Client: The target is a putative DNA-binding protein from Shewanella: MKITQVSATLMAALFSLSVYAGEVSSQSKAPHKKVNINQVQQLNVNINTSSIEQLVLLKGIGESKAKAIVEYRESNGKFMAIGDLSKVKGIGAKLVDKNRLFLSL

The starting antibody Fv, numbered sequentially along each chain, is: VH: EVQLVQSGAEVKKPGASVKVSCKASGYNDDYPYFHWVRQAPGQGLEWIGGIDDDDGLTFYRRKFQGRVTMTADTSTSTVYMELSSLRSEDTAVYYCARTDLTVPYALPYWGQGTLVTVSS VL: DVQVTQSPSSLSASVGDRVTITCRSSQSLYDNNYDNALSWYLHKPGKAPQLLIYEASKRASGVPDRFSGSGSGTDFTLTISSLQPEDFATYYCQQSHRLPLTFGQGTKVEIK

The two are predicted to dock like this:
Amino acid sequence: MKITQVSATLMAALFSLSVYAGEVSSQSKAPHKKVNINQVQQLNVNINTSSIEQLVLLKGIGESKAKAIVEYRESNGKFMAIGDLSKVKGIGAKLVDKNRLFLSL
Amino acid sequence: EVQLVQSGAEVKKPGASVKVSCKASGYNDDYPYFHWVRQAPGQGLEWIGGIDDDDGLTFYRRKFQGRVTMTADTSTSTVYMELSSLRSEDTAVYYCARTDLTVPYALPYWGQGTLVTVSS
Amino acid sequence: DVQVTQSPSSLSASVGDRVTITCRSSQSLYDNNYDNALSWYLHKPGKAPQLLIYEASKRASGVPDRFSGSGSGTDFTLTISSLQPEDFATYYCQQSHRLPLTFGQGTKVEIK
């Protein structure tokens, strides 16, 4: 099983809803908005389907690298293995290793 | 050389909480994940969760979510695991363990273990 | 979750025997850029677990060469080529391919 759960049980642990409620906006859900350190949380980022906002939650992945991931999968087809993420410009094997436990297909 | 020293044994009543510390010393690497693993009497090893001590990112096994909190204090090189709403089945030796980039996907460093006894 | 299952659950052997323990994963632990994310540990009562093998076949520092690991994908083996008195312990395999990290149920090796 991959880490697919955001934090605790309803996270009576001050679930993400309360955090997002502080942002007054018609903005759609930001399911992987920067994780609140005060809550129990699990990070799981699908490299084939996750948005740029979700991808930037990964260690060492900023907006530029997140855009590169999306561009790569749109141009070359979906990733068939997590290790293939290192084929993206600016993403080496060590950076993939750092994030591997938080990645999914 | 990395060493992990854990806090001493604890005896708790059902419903209480316990907080176990794990102080790291020695050489650090670029992959500072700490993991917590327990072993109940007569049972095997069970992974509880982990923490990146640099930014506090946590990841927990689902059965412990809502009862476990892991934290880090980088100024003292110490990570903590707190388990709340204790039950008798939480009686176990609790280990912290640490990753190393030169030993991918494994836990080469372990603390000595902390016995937590939950008795009614 | 990825489950790993060890066989046998226990065994008895004499000093000098060759011992083989198997670990089977419910999913492949192989990724194109990463060798199999399977580790083996030795655990004695009252002591911390000790890493023996990582990435299926690589010995950890200081581990005697009588310990070897092999296998790929779903089937893995720990071999002790000549069992020594200090090898009486419980052995665990552990996968790190996906969270949650999972351990096998353990194999207790008893020396006759």

Consultant: Every structure and outcome here is a computed prediction rather than a measurement.

Client: What do heavy-chain Y105H and light-chain S96N do?

Consultant: The modelled interaction gets stronger, and this mutant becomes the working design. The starting antibody cannot be placed reliably on the target. Now heavy-chain His105 lies against the target's Asp97 and Arg100 and hydrogen-bonds to both, while light-chain Asn96 hydrogen-bonds to Arg100 through backbone and side chain. Polar groups plausibly suit this charged helical patch, though neither substitution can be credited alone.

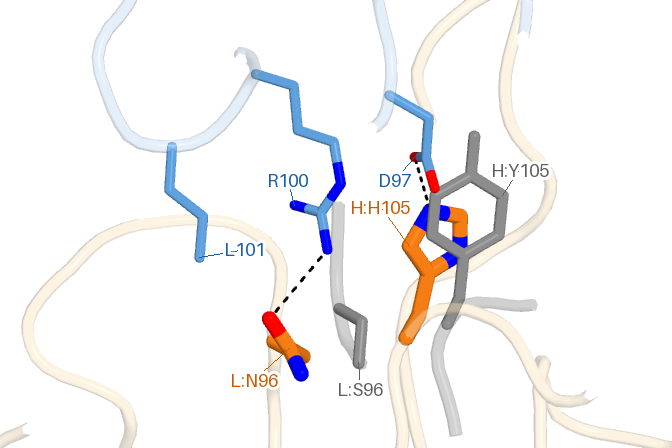
Heavy-chain Y105H and light-chain S96N, with old side chains gray, new ones orange, and target Asp97, Arg100 and Leu101 blue. In every panel, a dashed line is a polar contact in that particular model; the description keeps to bonds found in a majority of the models.

Client: How about heavy-chain T58P and T99S with light-chain D31Y?

Consultant: Predicted binding is much stronger, so all three are kept. Light-chain Asp31 only hydrogen-bonds to the target's Gly83 backbone. Tyrosine there makes backbone-to-backbone bonds with Ile82 and Gly83 and rests against both and Arg100, suggesting that a broad ring suits this surface. Neither heavy-chain position makes steady contact before or after.

As the antibody shifts, heavy-chain Asp52 gains a salt bridge to target Lys98, and heavy-chain Leu101 meets target Lys94 and Asp97. Some contacts disappear, including heavy-chain His105's bond to Asp97.

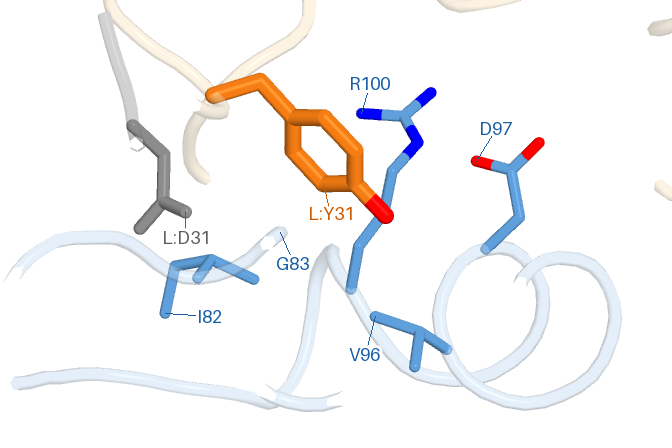
Light-chain D31Y near target Ile82, Gly83 and Arg100, with the old binder overlaid on the new pose.

Client: And heavy-chain Y31R and F59W with light-chain N32P?

Consultant: This mutant scores far below the working design, with no dependable binding position. It replaces heavy-chain Tyr31 and Phe59, which lean on target Lys98 and Phe102 respectively, and light-chain Asn32, which only grazes the target. Arginine beside lysine may repel, and tryptophan may crowd its site.

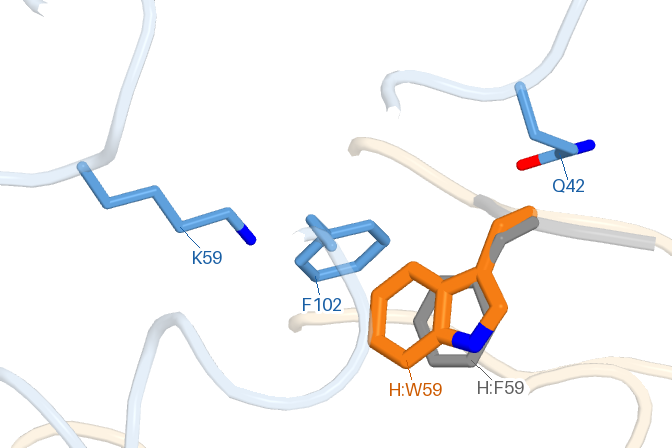
Heavy-chain F59W overlaid on the earlier design's pose, near target Gln42, Lys59 and Phe102.

Client: What happens with heavy-chain Y33M and G56Y?

Consultant: They are expected to reduce affinity and are dropped. Heavy-chain Tyr33 hydrogen-bonds to target Lys59 and the Lys98 backbone and lies along Lys98, whereas methionine touches only Phe102. Heavy-chain Asp52 also loses its salt bridge. Position 56 makes no lasting contact either way, so the missing ring at 33 may be responsible.

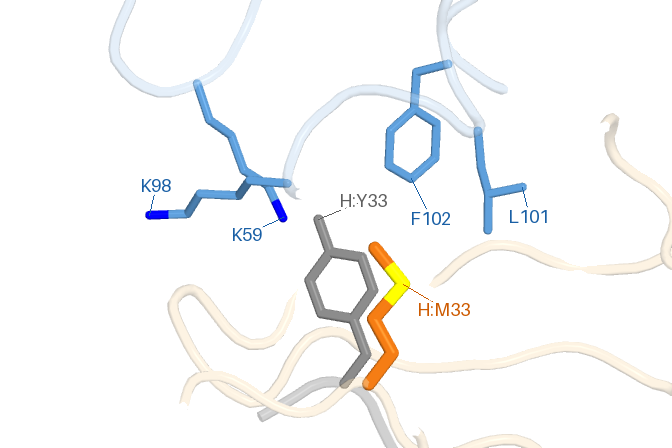
Heavy-chain Y33M among target Lys59, Lys98 and Phe102.

Client: What about heavy-chain Y33R with light-chain N96R?

Consultant: Predicted binding is far weaker, and no reliable complex forms in the model. Both hydrogen-bonding residues give way to positive charges, one facing the target's Lys59 and Lys98, the other its Arg100. Repulsion is a likely explanation.

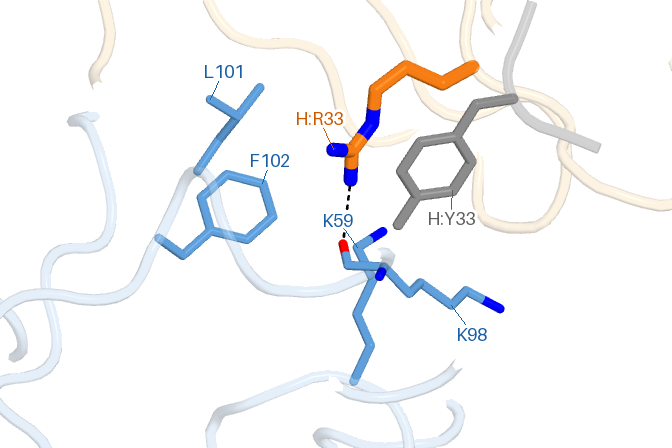
Heavy-chain Y33R beside target Lys59 and Lys98.

Client: How do heavy-chain Y31K and light-chain N96Y fare?

Consultant: They score below the working design. Heavy-chain position 31 trades packing against target Lys98 for a backbone hydrogen bond, while light-chain Tyr96 touches target Arg100 without asparagine's hydrogen bonds. Heavy-chain Leu101 loses its contacts too, and gains elsewhere apparently fail to compensate.

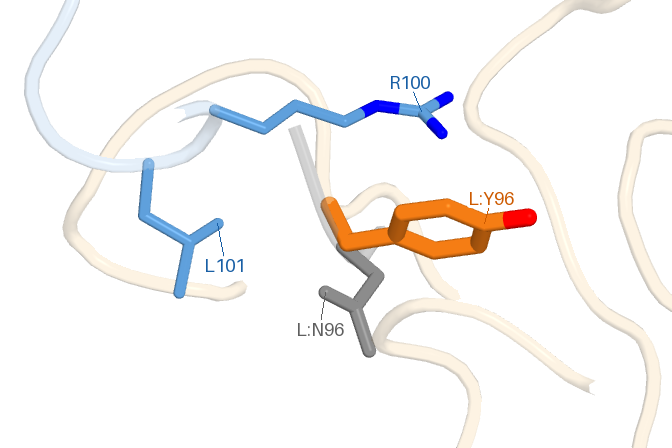
Light-chain N96Y with target Arg100 and Leu101.

Client: And heavy-chain L107F with light-chain H97L?

Consultant: The pair is predicted to be strongly deleterious. Local contacts do not explain it: before and after, heavy-chain position 107 has no steady partner and light-chain position 97 merely brushes the target. The effect may be indirect, since the antibody moves and heavy-chain Asp52 loses its bridge to target Lys98.

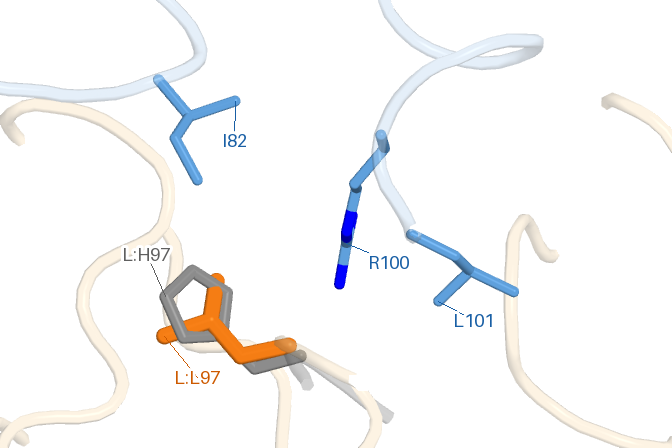
Light-chain H97L near target Ile82, Arg100 and Leu101.

Client: Suppose heavy-chain Y33L comes with light-chain H97L and L101F?

Consultant: The modelled interaction gets much weaker, leaving no trustworthy pose. Leucine lacks the ring that heavy-chain Tyr33 sets against target Lys98, and phenylalanine may be too bulky where light-chain Leu101 meets the target's own Leu101. Their effects cannot be separated.

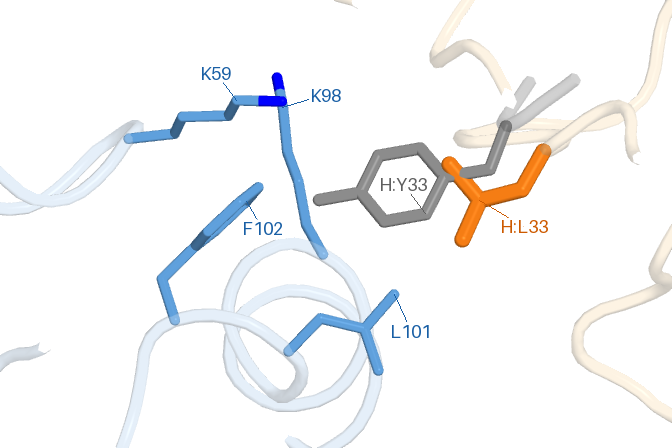
Heavy-chain Y33L with target Lys59, Lys98, Leu101 and Phe102.

Client: What of heavy-chain Y31E and light-chain N96H?

Consultant: They are expected to reduce affinity sharply. Yet heavy-chain Glu31 keeps the packing against target Lys98 and adds a salt bridge, and light-chain His96 retains the hydrogen bonds to target Arg100. The pose changes, but the contacts leave this result unexplained. An added charge pair is no guarantee of improvement.

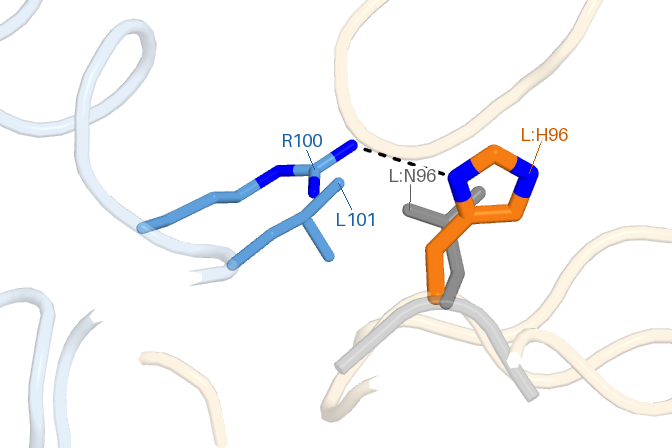
Light-chain N96H beside target Arg100 and Leu101.

Client: How about heavy-chain Y31H, D54E and D55Q?

Consultant: Predicted binding is weaker. Heavy-chain position 31 loses touch with target Lys98, position 54 moves its salt bridge from Lys98 to Lys59, and position 55 exchanges its Lys59 bridge for simple packing. Heavy-chain Asp52 also loses its Lys98 bridge, so poorer charge pairing may contribute.

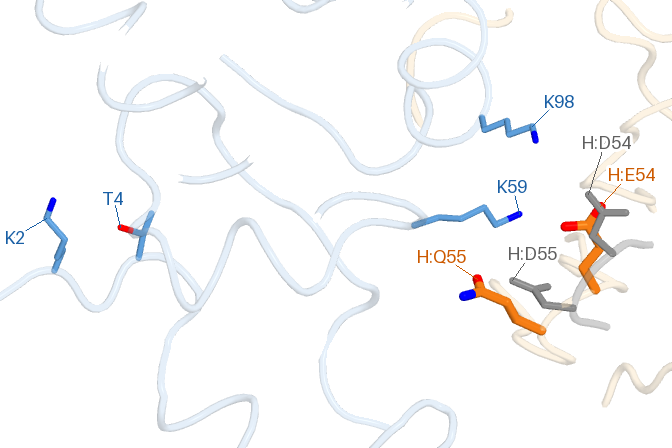
Heavy-chain D54E and D55Q with target Lys59 and Lys98.

Client: And heavy-chain Y33F with light-chain N32S and H97L?

Consultant: The combination is predicted to be neutral, so the working design stays. Heavy-chain Phe33 gives up tyrosine's hydrogen bonds but settles against target Leu101 and Phe102. Light-chain Ser32 makes firmer contact with target Gly83, while Leu97 on that chain remains peripheral. Given the other replacements at heavy-chain position 33, the ring seems to matter more than the hydroxyl.

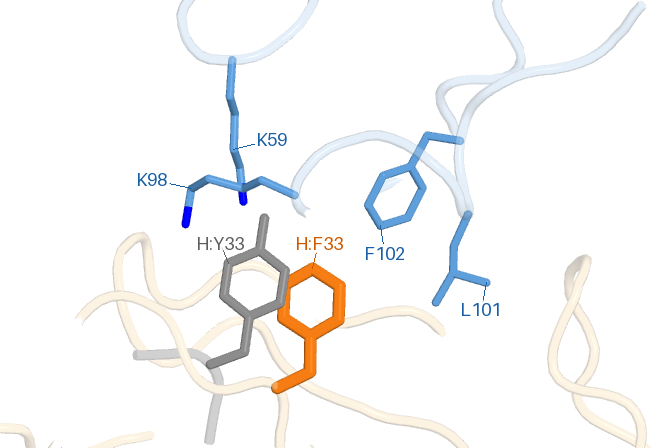
Heavy-chain Y33F among target Lys59, Lys98, Leu101 and Phe102.

Client: What do heavy-chain I51M and D54Y give?

Consultant: A mutant that scores far below the working design. Heavy-chain Asp54's salt bridge to target Lys98 disappears, and tyrosine finds no steady partner. Position 51 has none in either form, so the lost charge is a plausible cause, although methionine could disturb the loop.

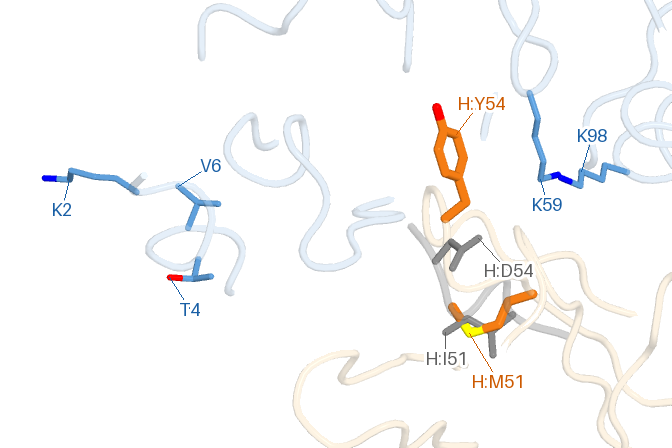
Heavy-chain I51M and D54Y with target Lys59 and Lys98.

Client: What about heavy-chain P58I and light-chain Y31E?

Consultant: The modelled interaction becomes far weaker, with no convincing placement. Glutamate removes the light-chain ring covering target Ile82, Gly83 and Arg100 and restores a negative charge, which fits a preference for tyrosine. Heavy-chain Pro58 has no steady contact but could matter through loop shape.

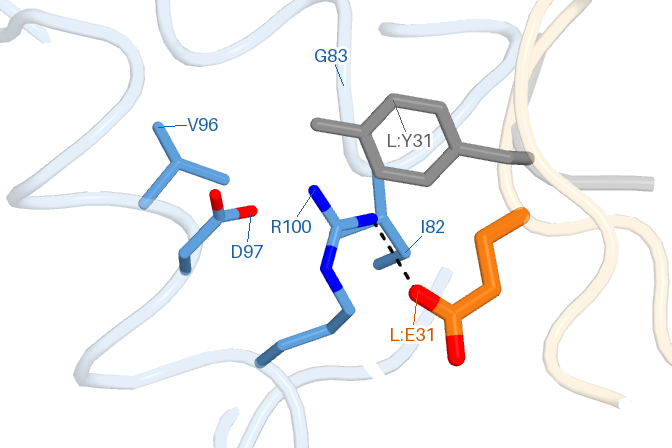
Light-chain Y31E near target Ile82, Gly83, Asp97 and Arg100.

Client: And heavy-chain L101E with light-chain R98H?

Consultant: Predicted binding is essentially unchanged, and neither is kept. Heavy-chain position 101 swaps packing against target Lys94 and Asp97 for a salt bridge to Lys94, perhaps an even trade. Light-chain position 98 only skims the target with either residue.

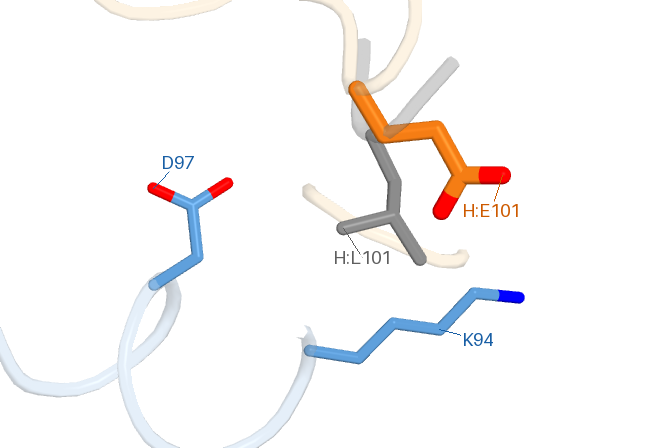
Heavy-chain L101E beside target Lys94 and Asp97.

Client: How do heavy-chain L101I and light-chain L99A fare?

Consultant: They are expected to enhance affinity, and both join the working design. Light-chain Leu99 lies against target Leu101 and Phe102, whereas alanine touches Leu43 and forms a backbone-to-backbone hydrogen bond with Leu101. The smaller side chain may let the backbones approach. Heavy-chain Ile101 keeps contact with target Lys94 but not Asp97. In the shifted pose, heavy-chain Tyr33 and Asp52 rest against target Lys59, and heavy-chain Leu57 reaches target Gln39. Either substitution could drive the gain.

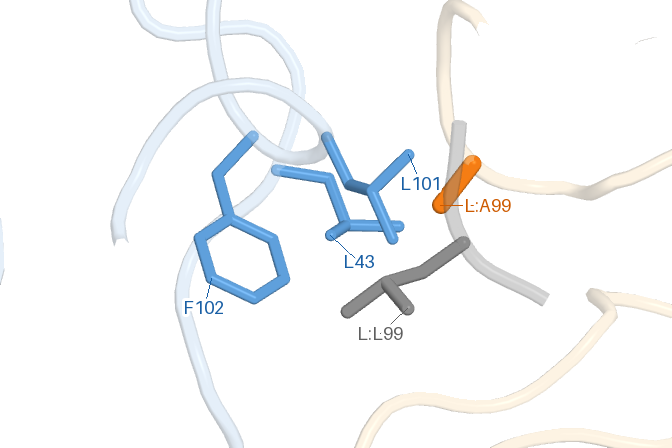
Light-chain L99A with target Leu43, Leu101 and Phe102.

Client: Which design is best overall?

Consultant: The one carrying heavy-chain T58P, T99S, L101I and Y105H with light-chain D31Y, S96N and L99A. Its predicted binding is far stronger than the starting antibody's, and its interface is confidently modelled: VH: EVQLVQSGAEVKKPGASVKVSCKASGYNDDYPYFHWVRQAPGQGLEWIGGIDDDDGLPFYRRKFQGRVTMTADTSTSTVYMELSSLRSEDTAVYYCARSDITVPHALPYWGQGTLVTVSS VL: DVQVTQSPSSLSASVGDRVTITCRSSQSLYYNNYDNALSWYLHKPGKAPQLLIYEASKRASGVPDRFSGSGSGTDFTLTISSLQPEDFATYYCQQNHRAPLTFGQGTKVEIK

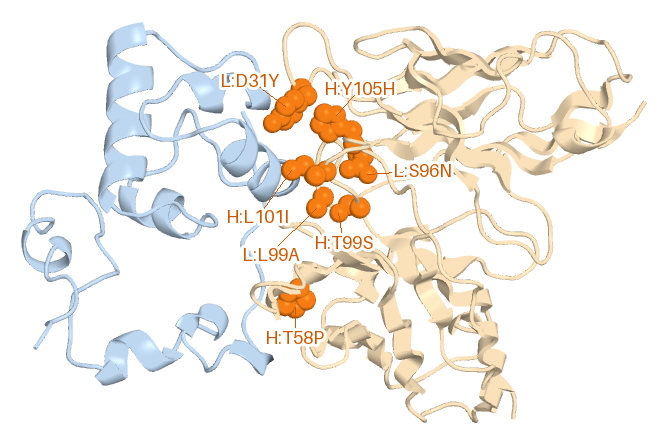
The final complex, with the target pale blue, the binder pale orange, and side chains that differ from the start as orange spheres.

Client: So what does this target want from a binder?

Consultant: The predictions favor acidic and aromatic residues around its Lys59, Lys94 and Lys98. In the final design, heavy-chain Asp30 pairs with Lys94, and heavy-chain Asp52 and Asp55 with Lys59, while heavy-chain Tyr31, Tyr33 and Ile101 supply packing. Around target Arg100, they favor heavy-chain His105 and a compact hydrogen-bonding residue, light-chain Asn96, with light-chain Tyr31 extending over target Ile82 and Gly83. The target's hydrophobic Leu101 and Phe102 patch takes heavy-chain Phe59 and light-chain Leu101, with the small light-chain Ala99 bonding to its backbone.

Most substitutions come in groups, so individual preferences remain inferences. Still, the predictions disfavor positive charges facing the target's basic residues, stripping acids from heavy-chain positions 54 and 55, and giving up the aromatic rings at heavy-chain positions 31 and 33 or light-chain position 31.